The target is a DUF5655 domain-containing protein from Actinomycetota.

Target sequence: MDRWTVEDALEDSRCGLAVHEAVLAALRTAGPVEVHPTRTQVAYRRRRAFAWLWWPGRWLRHPTADVVLTVSLGRVDDSPRWKEVVHPTRLHWVHHLEVSTAADVDAQVAAWLREAYDRAG

Starting nanobody binder, numbered sequentially like the target: EVQLVESGGGLVQPGGSLRLSCAASDYTFSDYAMGWYRQAPGKGREFVAAIELSGSTIYADSVKGRFTISRDNSKNTVYLQMNSLRAEDTAVYYCAALKSPFPEGAYWGQGTQVTVSS

Co-folded model of the target and the binder:
């Protein structure tokens, strides 16, 4: 069984590790969170995964962002900040946020992460 | 934008081999990581293998050592060599041009049936 690190999942991103730390900081007041890196993404979990951080350059030769933060909500959020929202299951809407710097993990993103965290418990 | 057509599926005995091909119609084929997924009746699509832009390969544990993914950018084609086939490998196999670790956003082919049966 292969073991992967956060650094492995975020490989050649410029800001991936800093964004990861900002996500953890944003979730600190919400409660305990498990961090599960794979080869291709970092999952943030309670009873289930509710957010993921991943490097688009692994998939696309010409990515438009340095990293992508993905957040699972029980609703469609209509913010124009989302690059894409998909509906993989009846109760879950997956929202992809393009991220260029750790400062992009601001109060609004923290609120989305908190909402997703609360729903995953 | 990317159109993908799979071929090479069929009926094969346990222990046998098949080679799947996936031809892309778009010269931007080389801009994407490529993958194979499969779907058995009544189940969701399951990851099988991927080949990254770097050429590095990733396999599901269930196929490691038996399946090999490869690509030929000059032919706009990705392949899946399947050896030592088992009944549980029976599925529709889908080629994908990958944009993310989330398959919902991929470009998909229409699939090719692989049936492993005595």
């Amino acid at each position: 069984m292969d073991r992967w690190t956060v650094e492995d999942a975020l490989e050649d991103s410029r800001c991936g590790l800093a964004v990861h730390e900002a996500v953890l900081a944003a979730l600190r007041t919400a409660g305990p969170v498990e961090v599960h890196p794979t080869r291709t993404q970092v999952a943030y979990r309670r009873r289930r995964a509710f957010a993921w951080l991943w490097w688009p350059g692994r998939w696309l030769r010409h990515p438009t962002a340095d990293v992508v933060l993905t957040v699972s909500l029980g609703r469609v959020d209509d913010s124009p900040r989302w690059k894409e929202v998909v509906h993989p299951t009846r109760l879950h809407w997956v929202h992809h946020l393009e991220v260029s710097t750790a400062a992009d993990v601001d109060a609004q993103v923290a609120a989305w992460l908190r909402e997703a965290y609360d729903r995953a418990g | 934008e990317v159109q993908l057509v799979e071929s090479g599926g069929g009926l094969v005995q346990p222990g046998g081999s098949l080679r799947l091909s996936c031809a892309a119609s778009d010269y931007t084929f080389s801009d994407y990581a490529m993958g194979w997924y499969r779907q058995a009746p009544g189940k969701g699509r399951e990851f099988v293998a991927a080949i990254e832009l770097s050429g590095s390969t990733i396999y599901a544990d269930s196929v490691k050592g038996r399946f090999t993914i490869s690509r030929d950018n000059s032919k706009n084609t990705v392949y899946l060599q399947m050896n030592s086939l088992r009944a549980e490998d029976t599925a529709v196999y889908y080629c994908a041009a990958l944009k993310s670790p989330f398959p919902e956003g991929a470009y998909w082919g229409q699939g090719t049936q692989v049936t492993v049966s005595s």

Every structure and outcome described here is a model prediction, not an experimental measurement.

## Design 1: positions 52 and 101

Checked in silico, E52Y/P101I looks like an upgrade and becomes the working design. In the binder's CDR2, Glu52 forms salt bridges with target Arg39 and Arg58; Tyr52 gives these up and packs against Thr40 and Arg58. In CDR3, Ile101 keeps the proline's contacts with target Gln41, Trp54 and Trp59 and also reaches Trp52. Added packing may outweigh the lost charge pairing, but neither mutation can be credited alone.

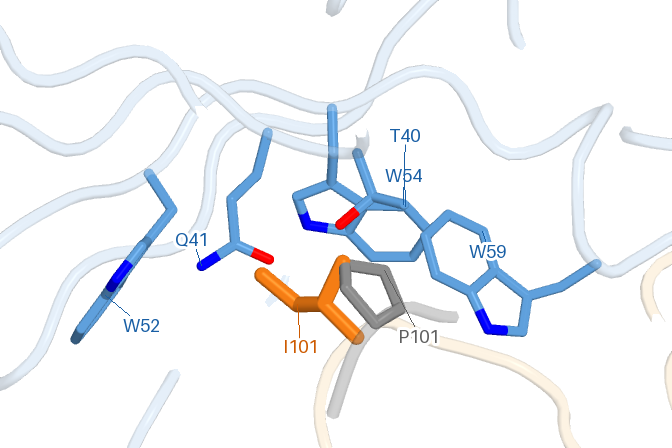
P101I near target Gln41, Trp52, Trp54 and Trp59, with the old side chain gray, the new one orange and the target blue. In every panel, a dashed line is a polar contact in that particular model; the text follows the consensus of the predictions, so the two can differ.

## Design 2: positions 104 and 105

E104D/G105L is predicted to make the nanobody bind far worse. Binder Glu104 lies against target Val86 and Pro88, whereas the shorter aspartate only grazes Pro88. Leu105 adds contact with target Val86 and His96, but binder Phe102 leaves Pro88 and Val94, suggesting that CDR3 is displaced.

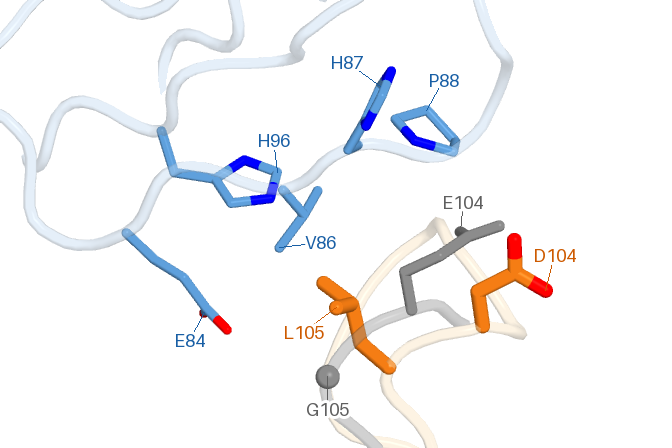
E104D/G105L near target Val86, Pro88 and His96.

## Design 3: positions 30 and 101

The predicted effect of S30F/I101R on binding is strongly unfavorable. No reliable pose emerges, so the new contacts are unknown. Binder position 30 had touched target Arg61 through a backbone hydrogen bond, while Ile101 sat among the target's tryptophans, where a long, charged arginine may be hard to accommodate.

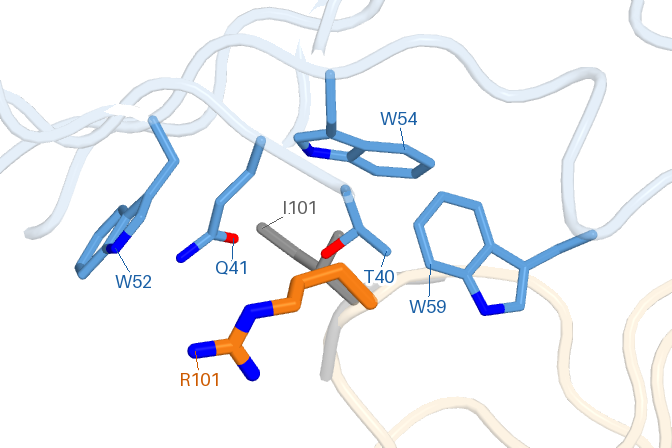
I101R near target Gln41, Trp52, Trp54 and Trp59.

## Design 4: positions 33 and 100

In silico, A33S/S100Q looks like a large downgrade, with no dependable placement on the target. Binder Ala33 and Ser100 both hydrogen-bond to target Trp59 through backbone atoms, and they pack against Trp59 and Trp54 respectively. Such close approaches may leave little tolerance for added polarity or length.

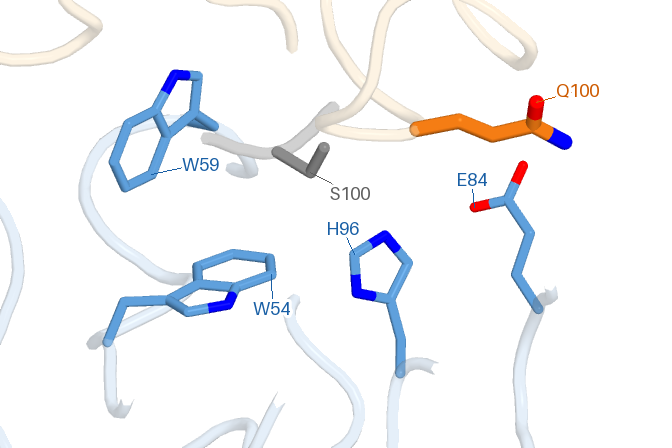
S100Q, overlaid on the working design's pose, near target Trp54 and Trp59.

## Design 5: positions 30 and 102

S30T/F102M leaves the nanobody predicted to bind no differently, and is not kept. Binder Thr30 preserves the backbone hydrogen bond to target Arg61. Met102 retains the phenylalanine's contacts with target Trp52 and Val94, exchanging Thr70 and Pro88 for His96. A flexible hydrophobic side chain apparently serves here too.

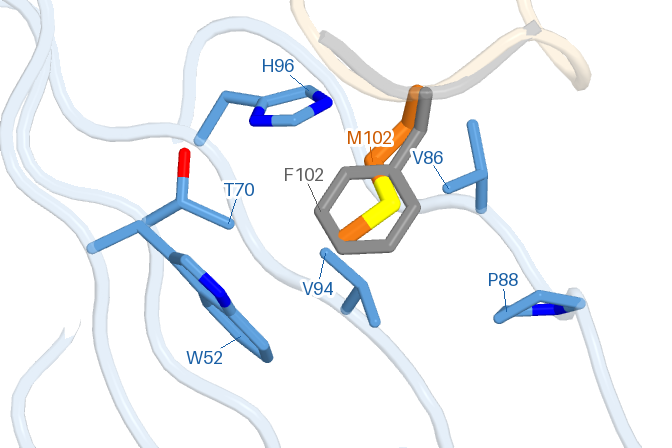
F102M near target Trp52, Thr70, Pro88, Val94 and His96.

## Design 6: positions 31 and 52

The computed effect of D31N/Y52D is unfavorable for binding. Binder Asn31 replaces a salt bridge to target Arg61 with a hydrogen bond. Asp52 gains a salt bridge to target Arg58 but loses the tyrosine's contact with Thr40, and binder Ser100 loses its hydrogen bond to Trp59. As in design 1, the version with an acid at position 52 fares worse.

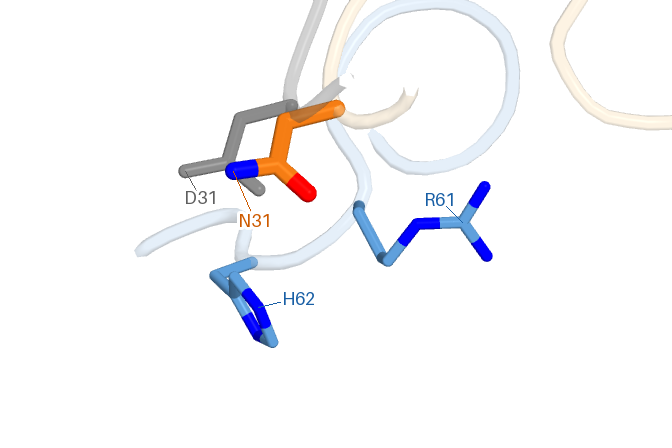
D31N beside target Arg61 and His62.

## Design 7: positions 33 and 53

Modelled together, A33Y/L53T look like a severe downgrade and yield no trustworthy pose. Tyrosine probably crowds the place where binder Ala33 meets target Trp59. Threonine also offers less nonpolar surface than Leu53, which lies along the target from Arg58 to Arg61. Either change could be responsible.

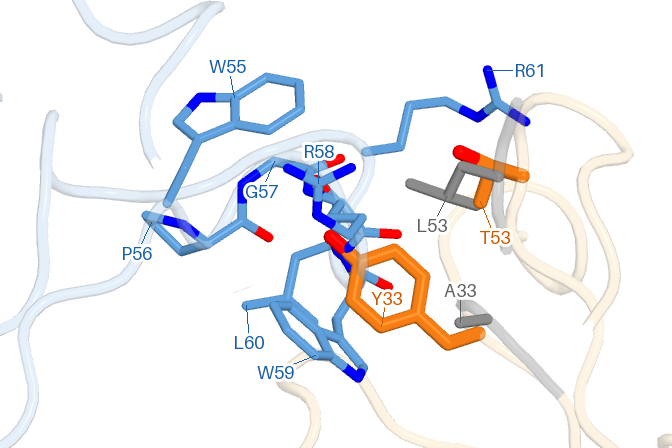
A33Y/L53T, overlaid on the working design's pose, near target Arg58, Trp59, Leu60 and Arg61.

## Design 8: position 101

I101Y is expected to make the binder engage the target far worse, and its pose is uncertain. This single mutation implicates position 101 directly. Although aromatic rings often pair well with tryptophan, the space among target Gln41, Trp52, Trp54 and Trp59 seems to fit only a compact side chain.

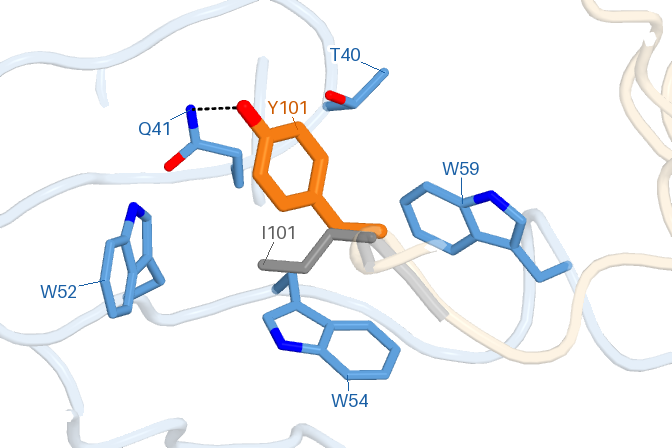
I101Y near target Gln41, Trp52, Trp54 and Trp59.

## Design 9: positions 98 and 100

For L98R/S100L, the predicted effect on binding is highly unfavorable, and no convincing complex forms. Arginine puts a charge where binder Leu98 packs on target Trp59, while leucine adds bulk where Ser100 meets Trp54 and Trp59. Both plausibly disturb the fit around these rings.

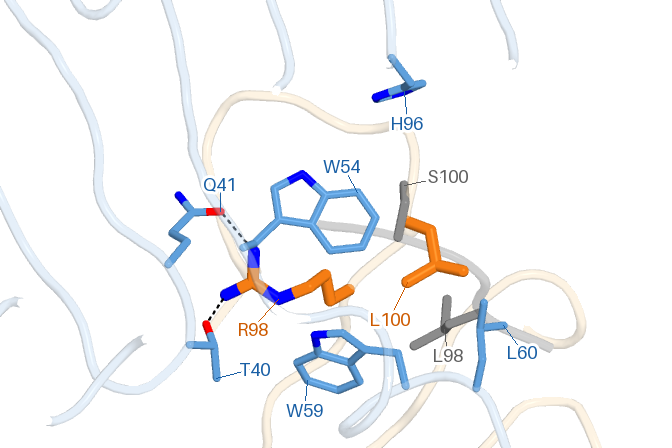
L98R/S100L near target Trp54, Trp59 and Leu60.

## Design 10: position 30

Tested computationally, S30D looks like an even trade and is set aside. Binder Asp30 keeps the serine's backbone hydrogen bond to target Arg61 but forms no salt bridge, so the nearby opposite charge seems to add nothing.

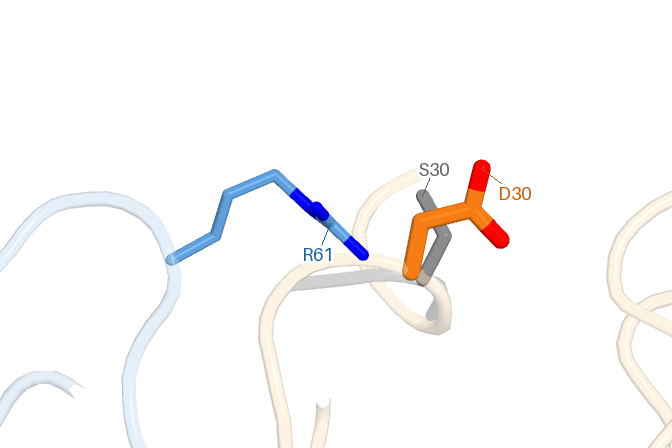
S30D beside target Arg61.

## Design 11: position 58

I58D is predicted to make the nanobody bind better, and it joins the working design. Binder Ile58 only brushes target Arg39, whereas Asp58 packs against it and forms a salt bridge. Pairing with this loop arginine probably explains the gain, which comes despite a lost salt bridge between binder Lys99 and target Glu84.

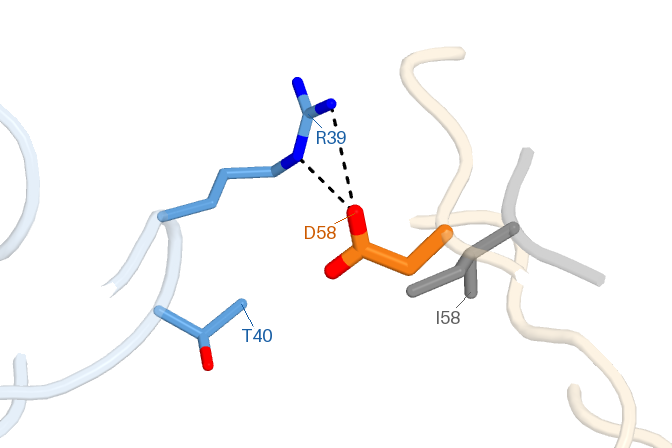
I58D near target Arg39 and Thr40.

## Design 12: positions 53 and 101

The modelled effect of L53I/I101P is favorable for binding, and both mutations are carried forward. Binder Ile53 makes the same contacts as leucine along target Arg58 to Arg61, including a backbone hydrogen bond with Arg58. The restored Pro101 gives up target Trp52, but binder Phe102 regains Trp54 and His96, and Lys99 again pairs with Glu84. Proline may hold CDR3 in a better shape, though its contribution is not isolated.

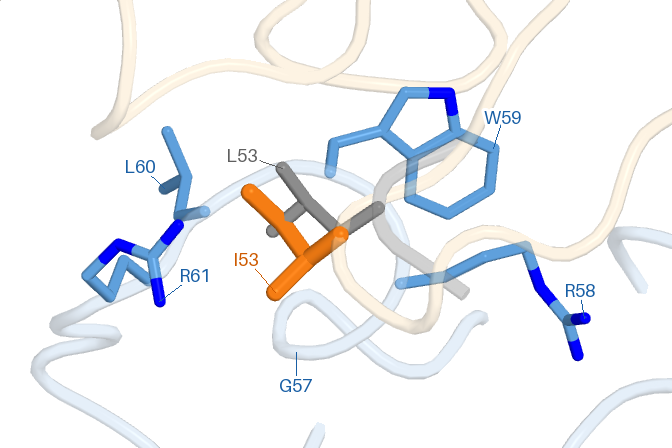
L53I along target Arg58, Trp59, Leu60 and Arg61.

## Design 13: positions 58 and 98

Checked in silico, D58L/L98W looks like a major downgrade. Binder Leu58 still touches target Arg39, but the salt bridge disappears, as does binder Thr57's backbone hydrogen bond to that arginine. Trp98 packs on target Trp59 as leucine did, yet its bulk may strain the fit. The two effects cannot be separated.

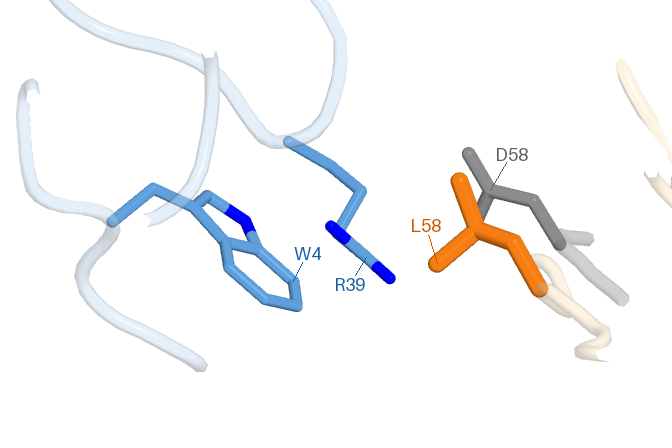
D58L near target Trp4 and Arg39.

## Design 14: position 31

With D31R, the nanobody is predicted to bind about as well as before, and the working design stands. Binder Arg31 loses the salt bridge to target Arg61 but keeps the hydrogen bond between their backbones. Tolerance of a reversed charge suggests that the backbone matters more here, and points to Y52D as the likelier liability in design 6.

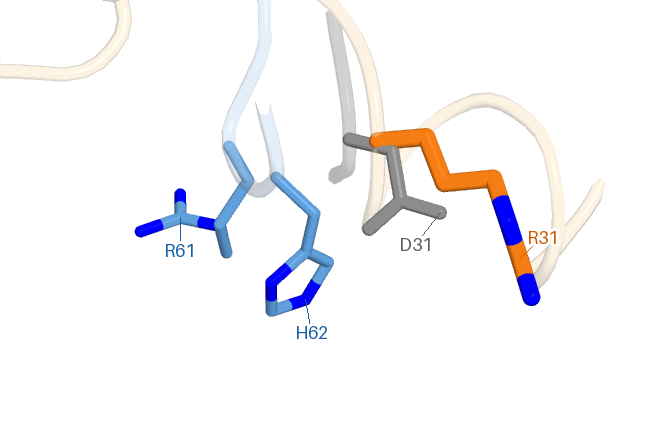
D31R beside target Arg61 and His62.

## Design 15: positions 52 and 98

The computed effect of Y52S/L98V on binding is sharply unfavorable. Binder Tyr52 by now covers target Thr40, Arg58 and Trp59; serine scarcely reaches Arg58, and neighboring Ile53 also stops packing against it. Val98 still contacts target Trp59, so losing the ring is the more visible cause, although valine may contribute.

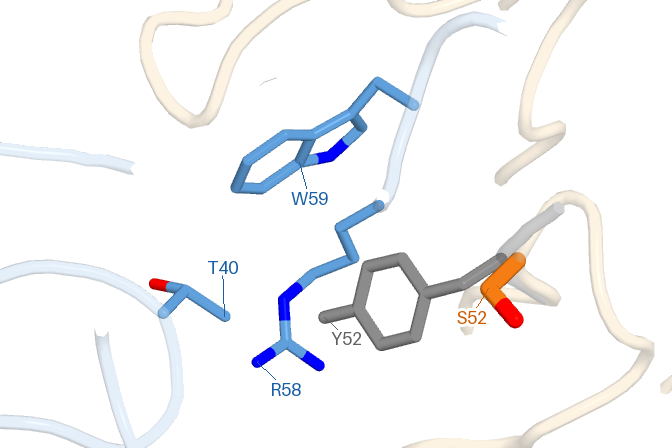
Y52S near target Thr40, Arg58 and Trp59.

## Design 16: position 58

In the model, D58R looks like neither an upgrade nor a downgrade, and Asp58 stays. The binder's new arginine abandons target Arg39 and finds no stable partner. The contacts do not explain why this costs so little after the gain in design 11, but the salt bridge is evidently not essential.

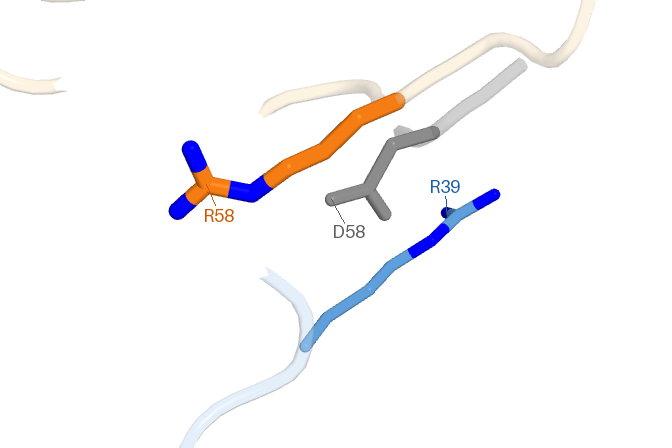
D58R near target Arg39.

## Design 17: positions 57 and 100

T57S/S100I is predicted to make the nanobody bind much worse. Binder Ser57 loses the threonine's backbone hydrogen bond to target Arg39. Ile100 still packs on target Trp54 but loses the bond to Trp59. Every enlargement of Ser100 has accompanied a large decline, suggesting a size limit, though always alongside another mutation.

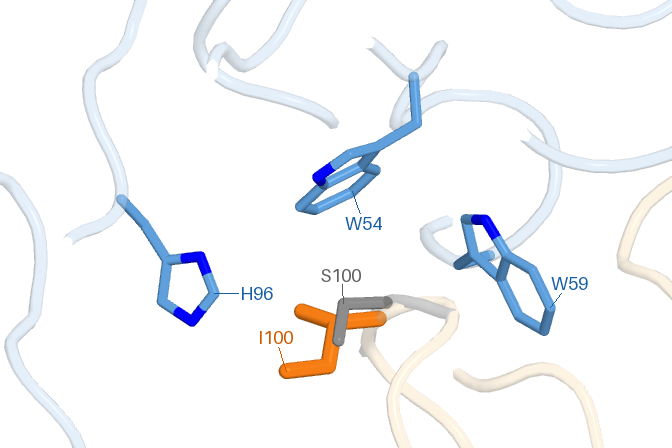
S100I near target Trp54, Trp59 and His96.

## Design 18: position 30

The expected effect of S30Q is neutral for binding, and it is not adopted. Like serine, threonine and aspartate, binder Gln30 makes the backbone hydrogen bond to target Arg61, which appears indifferent to these side chains.

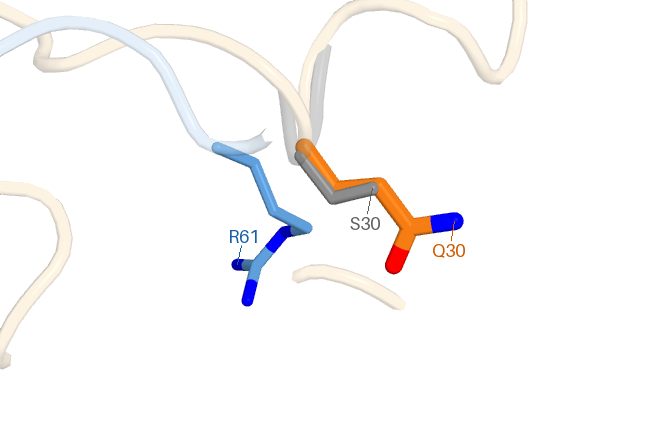
S30Q beside target Arg61.

## Design 19: position 32

Assessed in silico, Y32I looks like an even exchange and is not retained. Binder Ile32 packs against target Leu60 as tyrosine did, suggesting that nonpolar contact suffices. Elsewhere, small losses at target Thr40 and Trp59 accompany a new salt bridge between binder Lys64 and target Asp2.

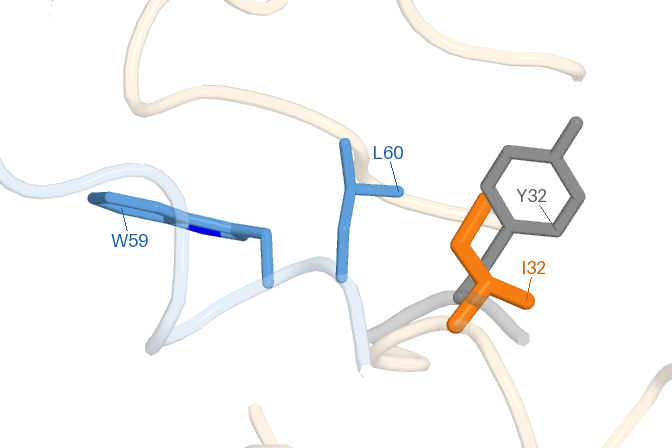
Y32I near target Trp59 and Leu60.

## What the target asks of a binder

The best overall is design 12, which differs from the start by E52Y/L53I/I58D. It is predicted to bind far better, with a confidently modelled interface.

Final sequence: EVQLVESGGGLVQPGGSLRLSCAASDYTFSDYAMGWYRQAPGKGREFVAAIYISGSTDYADSVKGRFTISRDNSKNTVYLQMNSLRAEDTAVYYCAALKSPFPEGAYWGQGTQVTVSS

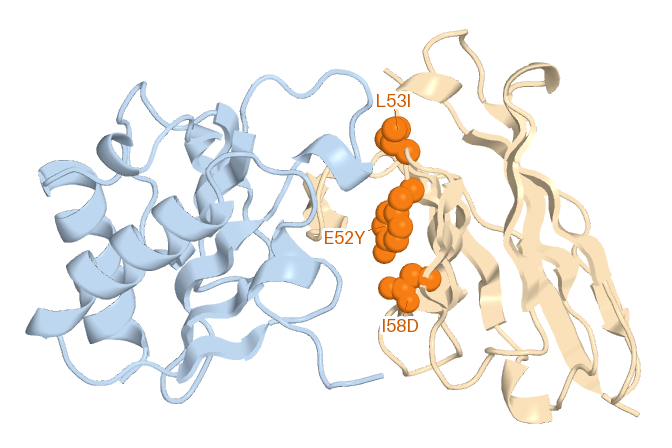
The final complex, with the target pale blue, the binder pale orange and side chains that differ from the start as orange spheres.

The predictions favor a binder that closely surrounds target Trp59 and its neighbors. In CDR2, this means a broad ring such as Tyr52 against target Thr40, Arg58 and Trp59, and a branched hydrophobic residue such as Ile53 along Arg58 to Arg61. Binder Thr57 and Asp58 engage target Arg39, where aspartate improves on isoleucine but is replaceable by arginine.

Around the target's tryptophans, the predictions favor small binder residues at Ala33 and Ser100, a medium-sized Leu98 and a compact Pro101. Binder position 102 suits phenylalanine or methionine against target Trp52, Val94 and His96, and Glu104 supplies the reach to Val86 and Pro88. CDR1 is otherwise permissive: positions 30 and 31 accept varied polar residues while backbone bonds hold target Arg61, and position 32 accepts tyrosine or isoleucine against Leu60.

The predictions argue against bulk at binder positions 33, 100 and 101, small or acidic residues at 52, and changes to Leu98 or the Glu104–Gly105 pair. Only the penalty for tyrosine at 101 comes from a single mutation; the other cautions are inferred from paired changes.